Substitutions in a minibinder against a bacterial PIN domain protein

The starting design was a helical minibinder of 67 residues, modelled with its first, third and fourth helices against a bacterial PIN domain-containing protein. All structures and binding changes described here were computed, and none was measured.

Target sequence: MPVSPGGCFRKARKRQQRFWRGNRRRTVRKLKLYLDTSVWNFFFADDAPEKRDITKRFFDSTQEGSYEIFISEVVIREINDAPEPKKKALFDLVNKYAPVELEITEEADELTEFYMERGIIPKGKRDDAFHVAIATAHEMDAIITWNYQHLANLRKSELFNGVNLEKGYTKRLELVTPMEVSRYES

Starting design: VSEKTLEELFDELIRELKAARRAGRDLREVADAFVERNPSADAQFVYDVAYREKNGEYEELFGGAAR

In silico complex, binder last:
């Protein structure tokens, strides 16, 4: 066996140092993008053709190899609540793009309750907080969503990331729309 | 200008913000002027984009390179 397998000691400590030193260099890897249910819904949104077309171009870009895409059981449950034939179309879309399904953990449940206790999300919208908690617990780079009101806005982003840091989640989570992903640098 | 799409608004805003950032100008003032020129645009979105560009959040996420 080779004695010096180079780079084997890149540990969590080095990751924390890069964070605290303000390291802005990205590692050479695919971005990990959690897609909430709204992104899947807007693929078929003929009543909002601009957002629909942006959403379709976003999905095209995921096939070019720059991104890994993720969902969770919360997304699956929300799709299950849709009436037919929309439900079938959404599941066919999910099967086509084959996102990784993230496991719901106790840590994500606990973090969700912290978000709700802090009033970041209205009581009737707990699943919006749940998406953020799952993405945080699994160290996603970003949530992709069309939900400007509760997710993809600066005030909510700062509130979520503030709780995340308080609870020991040191990786910042970005909350952005499909448009920002597909158009930045274009 | 009354017909700008969401993508056209974003592209124009980002271009102006990046030019202002390179010039050392205040990005809040760029956003203020943009909102005034584009009354149909979502002002909260405009200010959010300006803040993210000022703090390098888009560059950190996307690496600053063209796709």
């Amino acid at each position: 066996m080779p004695v010096s397998p180079g780079g084997c000691f890149r540990k969590a400590r080095k990751r924390q140092q890069r964070f605290w030193r303000g390291n802005r260099r990205r590692t050479v890897r695919k971005l990990k993008l959690y897609l909430d249910t709204s992104v899947w819904n807007f693929f078929f949104a003929d009543d909002a053709p601009e957002k629909r077309d942006i959403t379709k171009r976003f999905f095209d870009s995921t096939q070019e190899g720059s991104y890994e895409i993720f969902i969770s059981e919360v997304v699956i449950r929300e799709i299950n609540d849709a009436p037919e034939p929309k439900k079938k179309a959404l599941f066919d879309l999910v099967n086509k793009y084959a996102p990784v399904e993230l496991e719901i953990t106790e840590e994500a449940d606990e973090l969700t309750e912290f978000y709700m206790e802090r009033g970041i999300i209205p009581k009737g919208k707990r699943d919006d907080a749940f998406h953020v908690a799952i993405a945080t617990a699994h160290e996603m780079d970003a949530i992709i969503t069309w939900n400007y009101q509760h997710l993809a806005n600066l005030r909510k982003s700062e509130l979520f990331n503030g709780v995340n840091l308080e609870k020991g989640y040191t990786k910042r989570l970005e909350l952005v729309t499909p448009m920002e992903v597909s158009r930045y640098e274009s | 200008v009354s017909e700008k799409t969401l993508e056209e608004l974003f592209d124009e805003l980002i271009r102006e913000l990046k030019a202002a950032r390179r010039a050392g100008r205040d990005l809040r003032e760029v956003a203020d002027a943009f909102v005034e020129r584009n009354p149909s645009a979502d002002a909260q979105f405009v200010y959010d984009v300006a803040y993210r560009e000022k703090n390098g959040e888009y560059e950190e996420l996307f690496g600053g390179a063209a796709r």

The binder's Phe10, Phe45, Tyr58 and Phe62 gathered around the target's stretch from Met179 to Tyr184. On one side, the first helix reached target Glu50 and Ile54. On the other, the third and fourth helices met target Leu154 and the strand carrying Glu174. Each mutant was compared with the parent sequence, meaning the best design up to that point.

The first mutant, Gly64Ala, changed a residue in the binder's tail that had no lasting contact with the target. It was predicted to boost binding greatly. Ala64 made no lasting contact either, but the binder shifted: its Lys18 now hydrogen-bonded to the backbone of target Tyr184, and its Phe10 left that residue. Replacing a flexible glycine may have steadied the end of the fourth helix. Ala64 was carried forward.

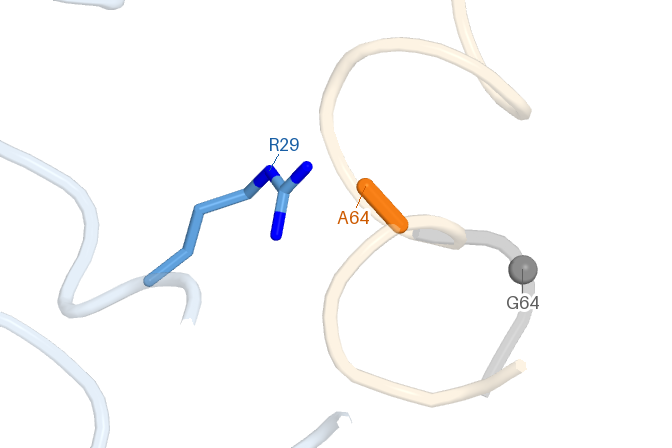
Gly64Ala near target Arg29, with the old side chain in gray, the new one in orange and target residues in blue. In every panel, a dashed line is a polar contact in that particular model; only those that persist from model to model count as bonds in the text.

Glu59Tyr replaced a fourth-helix residue that only grazed target Tyr184. Predicted binding diminished sharply, and the mutant could not be placed reliably on the target. So light an original contact does not explain the loss.

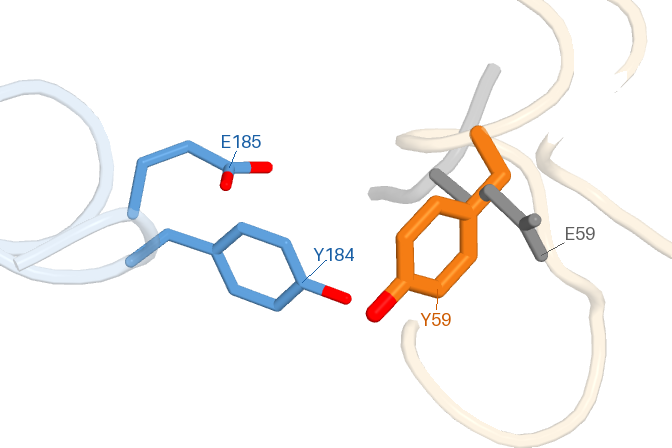
Glu59Tyr with target Tyr184 and Glu185.

Lys18Phe altered the first-helix lysine that lay against target Tyr184 and bonded to its backbone. This was predicted to diminish binding severely, and no dependable bound arrangement emerged. Phenylalanine cannot donate that hydrogen bond and may have been too rigid for the spot.

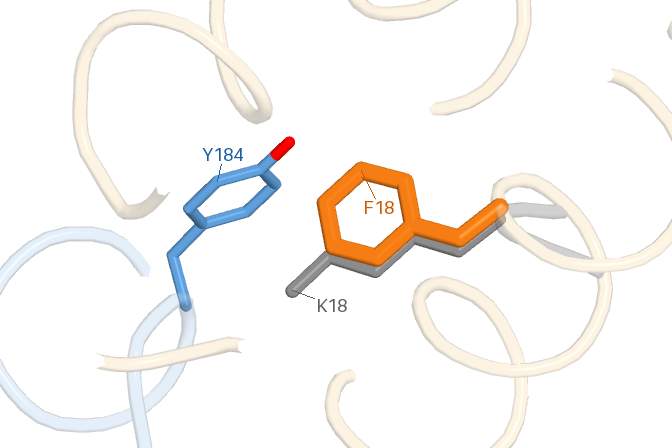
Lys18Phe with target Tyr184.

Glu7Asp + Arg52Tyr changed two charged residues. Glu7 had touched target Ile54 and formed salt bridges with target Arg57 and Arg183, while Arg52 had bonded to the backbone of target Leu175 and paired with target Glu180. The pair was predicted to diminish binding greatly, leaving the binder's position uncertain. Losing a positive charge beside an acidic patch is a plausible cause, though the shorter Asp7 may have contributed.

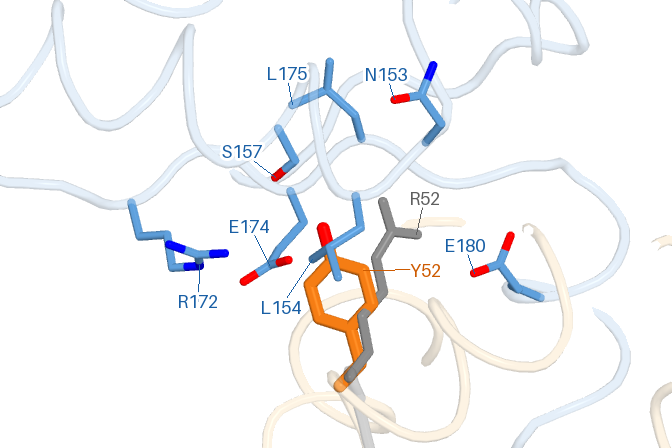
Arg52Tyr with target Glu174, Leu175, Glu180 and their neighbors.

Arg52Ile + Ala66Gln removed the same arginine and changed a tail residue that had no stable partner. Modelled binding fell steeply, with no credible complex. Isoleucine supplies neither the charge nor the hydrogen bond, which points again to Arg52, although it was never changed alone.

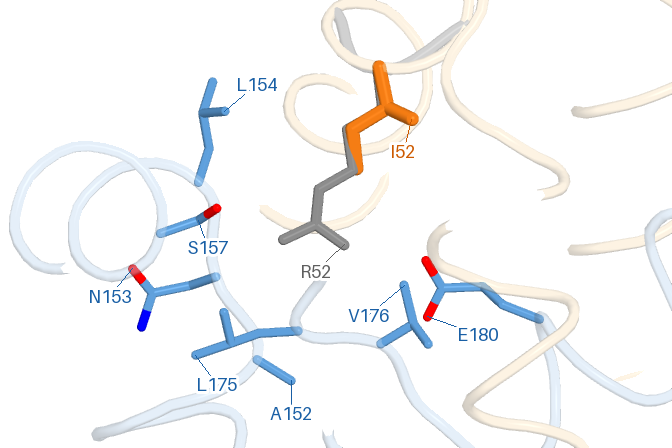
Arg52Ile with target Leu154, Leu175, Glu180 and their neighbors.

In Glu53Arg + Tyr58Ile, the original glutamate had hydrogen-bonded to target Tyr184. The tyrosine had rested against target Tyr184 and Glu180 and bonded to the latter. A large drop in binding was predicted, and the docking became unreliable. Both hydrogen-bonding groups were replaced together, so their shares could not be separated.

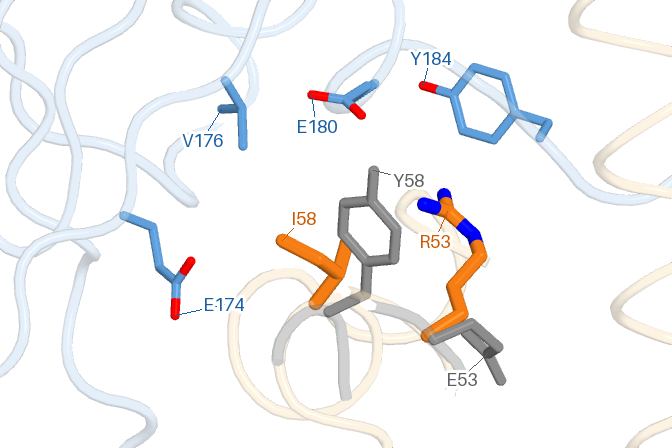
Tyr58Ile and Glu53Arg with target Glu174, Val176, Glu180 and Tyr184.

Lys18Leu + Arg67Tyr changed the lysine beside target Tyr184 and the binder's last residue, which had no regular contact. The mutant was predicted to diminish binding heavily and found no convincing placement. Together with Lys18Phe, this suggests that a hydrophobic side chain cannot stand in for the lysine.

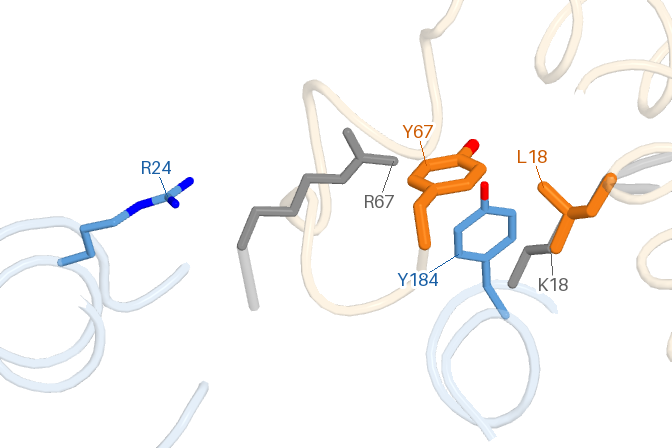
Arg67Tyr and Lys18Leu with target Arg24 and Tyr184.

Tyr51Phe + Leu61Gln involved a tyrosine lying against target Leu154 and a leucine nestled among target Asp141, Ala142, Glu174 and Val176. Computed binding was greatly diminished, and the interface could not be modelled with confidence. Phenylalanine keeps the ring, so the likelier cause was a polar amide in the leucine's niche.

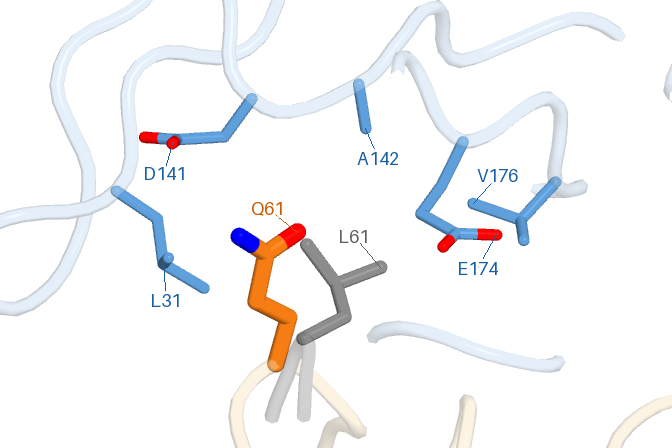
Leu61Gln with target Leu31, Asp141, Ala142, Glu174 and Val176.

Ile14Leu + Glu57Trp came next. Ile14 had touched target Tyr184, and Glu57 had paired with target Arg172 while sitting close to the like charge of target Glu174. The combination was predicted to boost binding. Leu14 kept its contact, Trp57 lay against target Glu158 and Arg172, and the binder's Arg52 switched from target Glu180 to Glu174. Relief of charge repulsion may have helped, but neither substitution was isolated. Both entered the parent sequence.

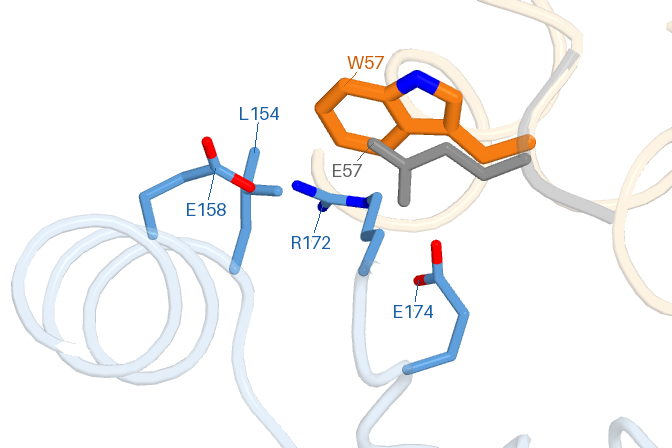
Glu57Trp with target Leu154, Glu158, Arg172 and Glu174.

Glu7His + Asp48Ser removed the salt bridges to target Arg57 and Arg183, along with an aspartate that touched target Leu154 and bonded to its backbone. The prediction was for much diminished binding, with no trustworthy complex. Serine may have been too short to reach that backbone, or histidine may have fitted poorly beside the arginines.

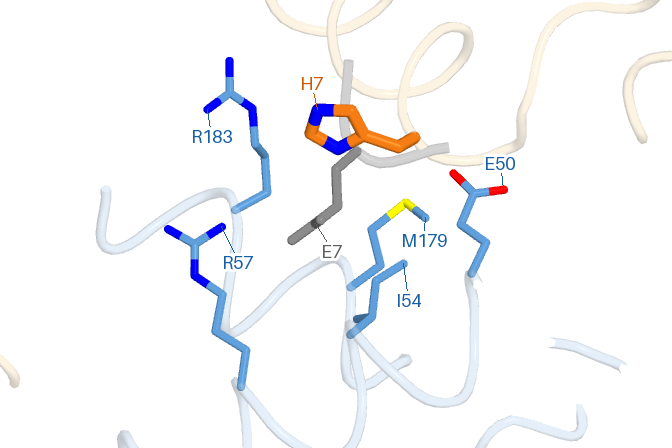
Glu7His with target Glu50, Ile54, Arg57, Met179 and Arg183.

Leu61Asn changed only the leucine seated against target Asp141, Ala142 and Glu174. It was predicted to diminish binding drastically, and the binder's placement became doubtful. As with the glutamine mutant, the inference is that this niche needs a nonpolar side chain.

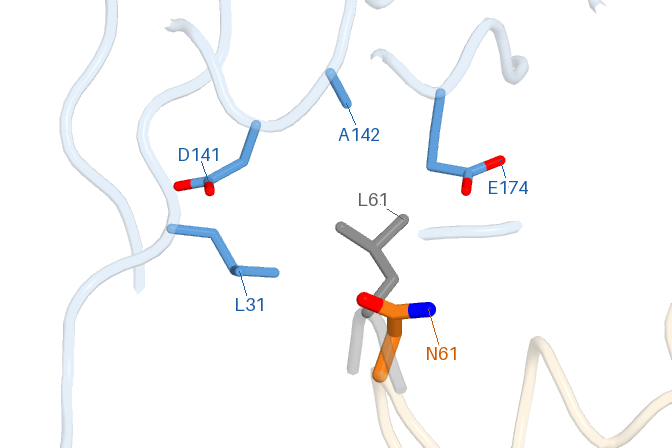
Leu61Asn with target Leu31, Asp141, Ala142 and Glu174.

Glu53Tyr replaced the glutamate that hydrogen-bonded to target Tyr184. Predicted binding dropped a long way. The new ring only brushed Tyr184, and the binder moved, bringing its Leu6 against target Trp146 and Met179 while its Lys18 lost Tyr184 altogether. A compact hydrogen-bond acceptor probably suits this position better than a bulky side chain.

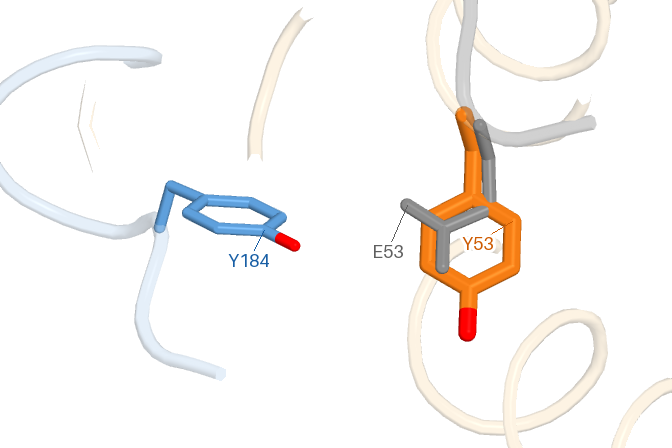
Glu53Tyr with target Tyr184.

Trp57Arg + Ala64Glu changed the ring lying against target Glu158 and Arg172, plus the tail alanine, which had no fixed partner. Predicted binding stayed about the same, and the parent sequence was retained. The new arginine formed a salt bridge with target Glu158 but sat near the positive target Arg172, effects that may have cancelled. Glu64 made no lasting contact, consistent with this position acting through the binder's own backbone.

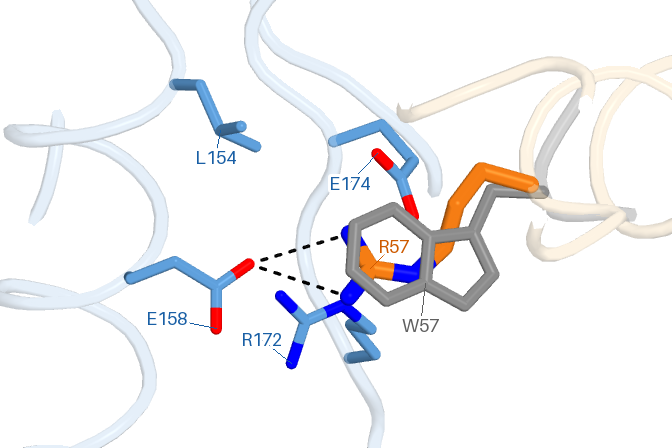
Trp57Arg with target Leu154, Glu158, Arg172 and Glu174.

Tyr51Leu exchanged the third-helix ring that leaned on target Leu154. It left modelled binding essentially unchanged and was not kept. Leucine held the same contact, so nonpolar surface seems sufficient here, without the ring or its hydroxyl.

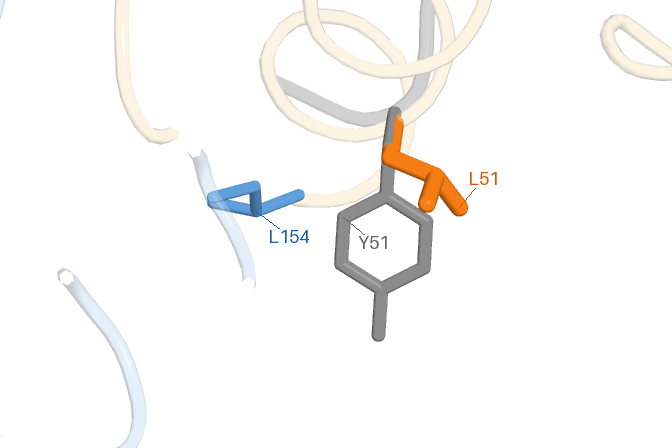
Tyr51Leu with target Leu154.

Asp11Glu + Ala65Val altered a salt-bridge partner of target Arg183 and a tail residue that skimmed target Thr27. No appreciable change in binding was predicted, so the parent sequence stood. Glu11 preserved the bridge, and Val65 reached target Leu31, Ser66 and Tyr67. Either acid apparently serves at position 11, and the added tail contacts brought no evident net benefit.

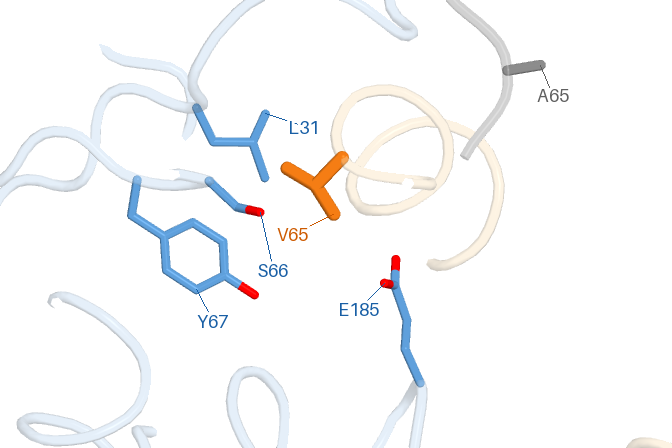
Ala65Val with target Leu31, Ser66, Tyr67 and Glu185.

Glu7Ala + Trp57His shortened both the glutamate bridging target Arg57 and Arg183 and the ring against target Glu158 and Arg172. This mutant was predicted to boost binding. Ala7 still touched target Ile54 and Arg183, while His57 only brushed target Leu154, Arg172 and Glu174. The binder's Leu6 gained contact with target Met179, and its Glu53 settled against target Tyr184. Smaller side chains may have let the helices seat better, and the salt bridges at position 7 were evidently dispensable in this setting. Both substitutions were carried forward.

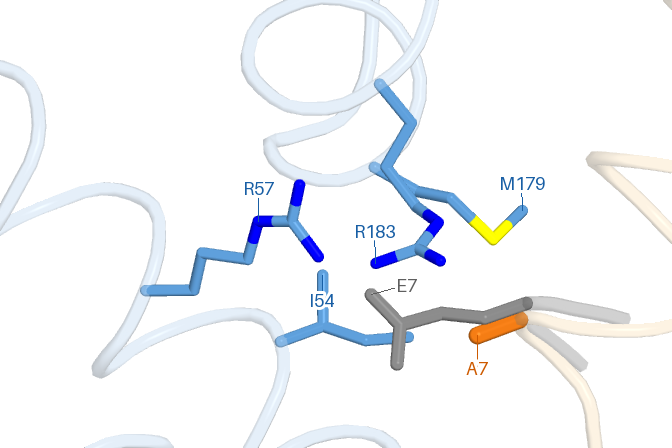
Glu7Ala with target Ile54, Arg57, Met179 and Arg183.

His57Trp restored the larger ring where histidine had lightly touched target Leu154, Arg172 and Glu174. It was predicted to diminish binding. Tryptophan made fuller contact, with target Leu154, Glu158 and Arg172, but the binder's Glu53 no longer nestled against target Tyr184. This isolated an advantage for histidine, perhaps because bulk here disturbs the fit elsewhere.

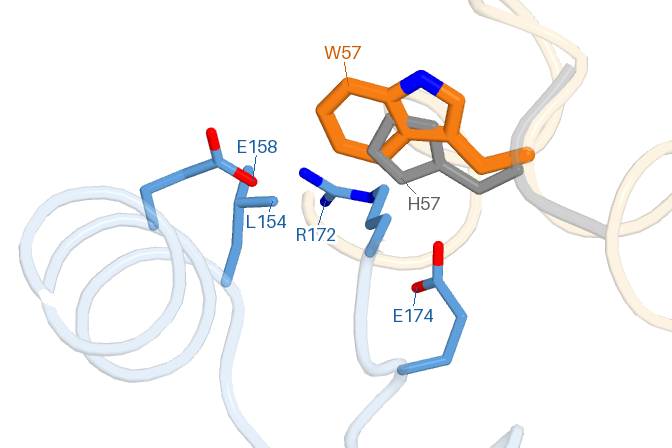
His57Trp with target Leu154, Glu158, Arg172 and Glu174.

Leu6Phe + Tyr51Lys changed the tyrosine beside target Leu154 and a leucine that touched target Glu50, Lys51, Ile54 and Met179. Binding was predicted to diminish. Phe6 kept its backbone hydrogen bond to target Glu50 and reached target Trp146, but gave up target Lys51 and Ile54. The binder's new lysine still touched target Leu154, while its Glu53 again lay less closely against target Tyr184. Either the larger ring or the added charge could have been responsible.

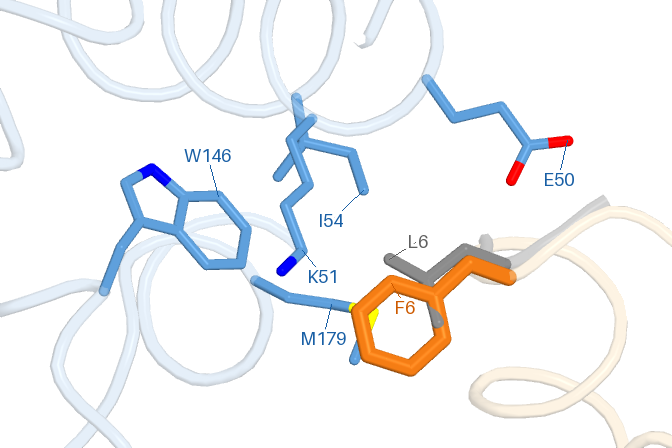
Leu6Phe with target Glu50, Lys51, Ile54, Trp146 and Met179.

The best design overall carried Glu7Ala + Ile14Leu + Glu57His + Gly64Ala. It was predicted to bind far better than the starting design, with a confidently modelled interface.

Final design: VSEKTLAELFDELLRELKAARRAGRDLREVADAFVERNPSADAQFVYDVAYREKNGHYEELFGAAAR

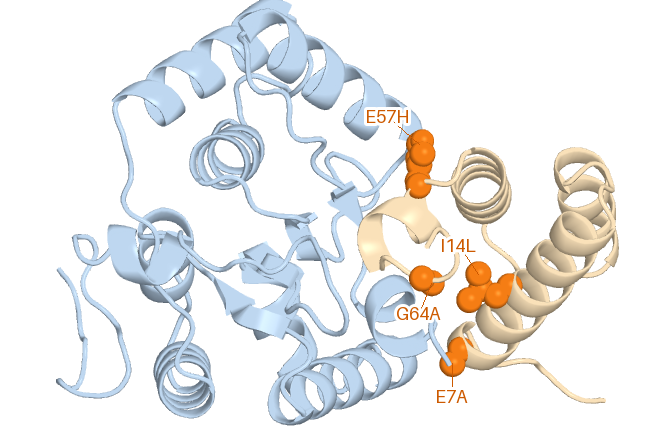
The final complex, with the target in pale blue, the binder in pale orange and side chains that differ from the start as orange spheres.

The predictions favor a binder that surrounds the target's Met179 to Tyr184 stretch with aromatic rings, here Phe10, Phe45, Tyr58 and Phe62, although the phenylalanines were never varied. Target Tyr184 appears to want polar partners, from binder Lys18 and Glu53, with an aliphatic residue at 14. Leu61 should stay nonpolar beside target Ala142. Arg52 suits the acidic patch around target Glu180, and Asp48 suits the backbone of target Leu154, though both were changed only in pairs. Either acid at binder position 11 can pair with target Arg183, and tyrosine or leucine at 51 can cover target Leu154.

At the edges, the predictions favor leucine at 6, alanine at 7, histidine over tryptophan at 57 and alanine over glycine at 64. They argue against hydrophobic replacements for Lys18 or Arg52, tyrosine at 53 or 59, and polar amides at 61. Extra contact from a larger side chain did not reliably improve predicted binding.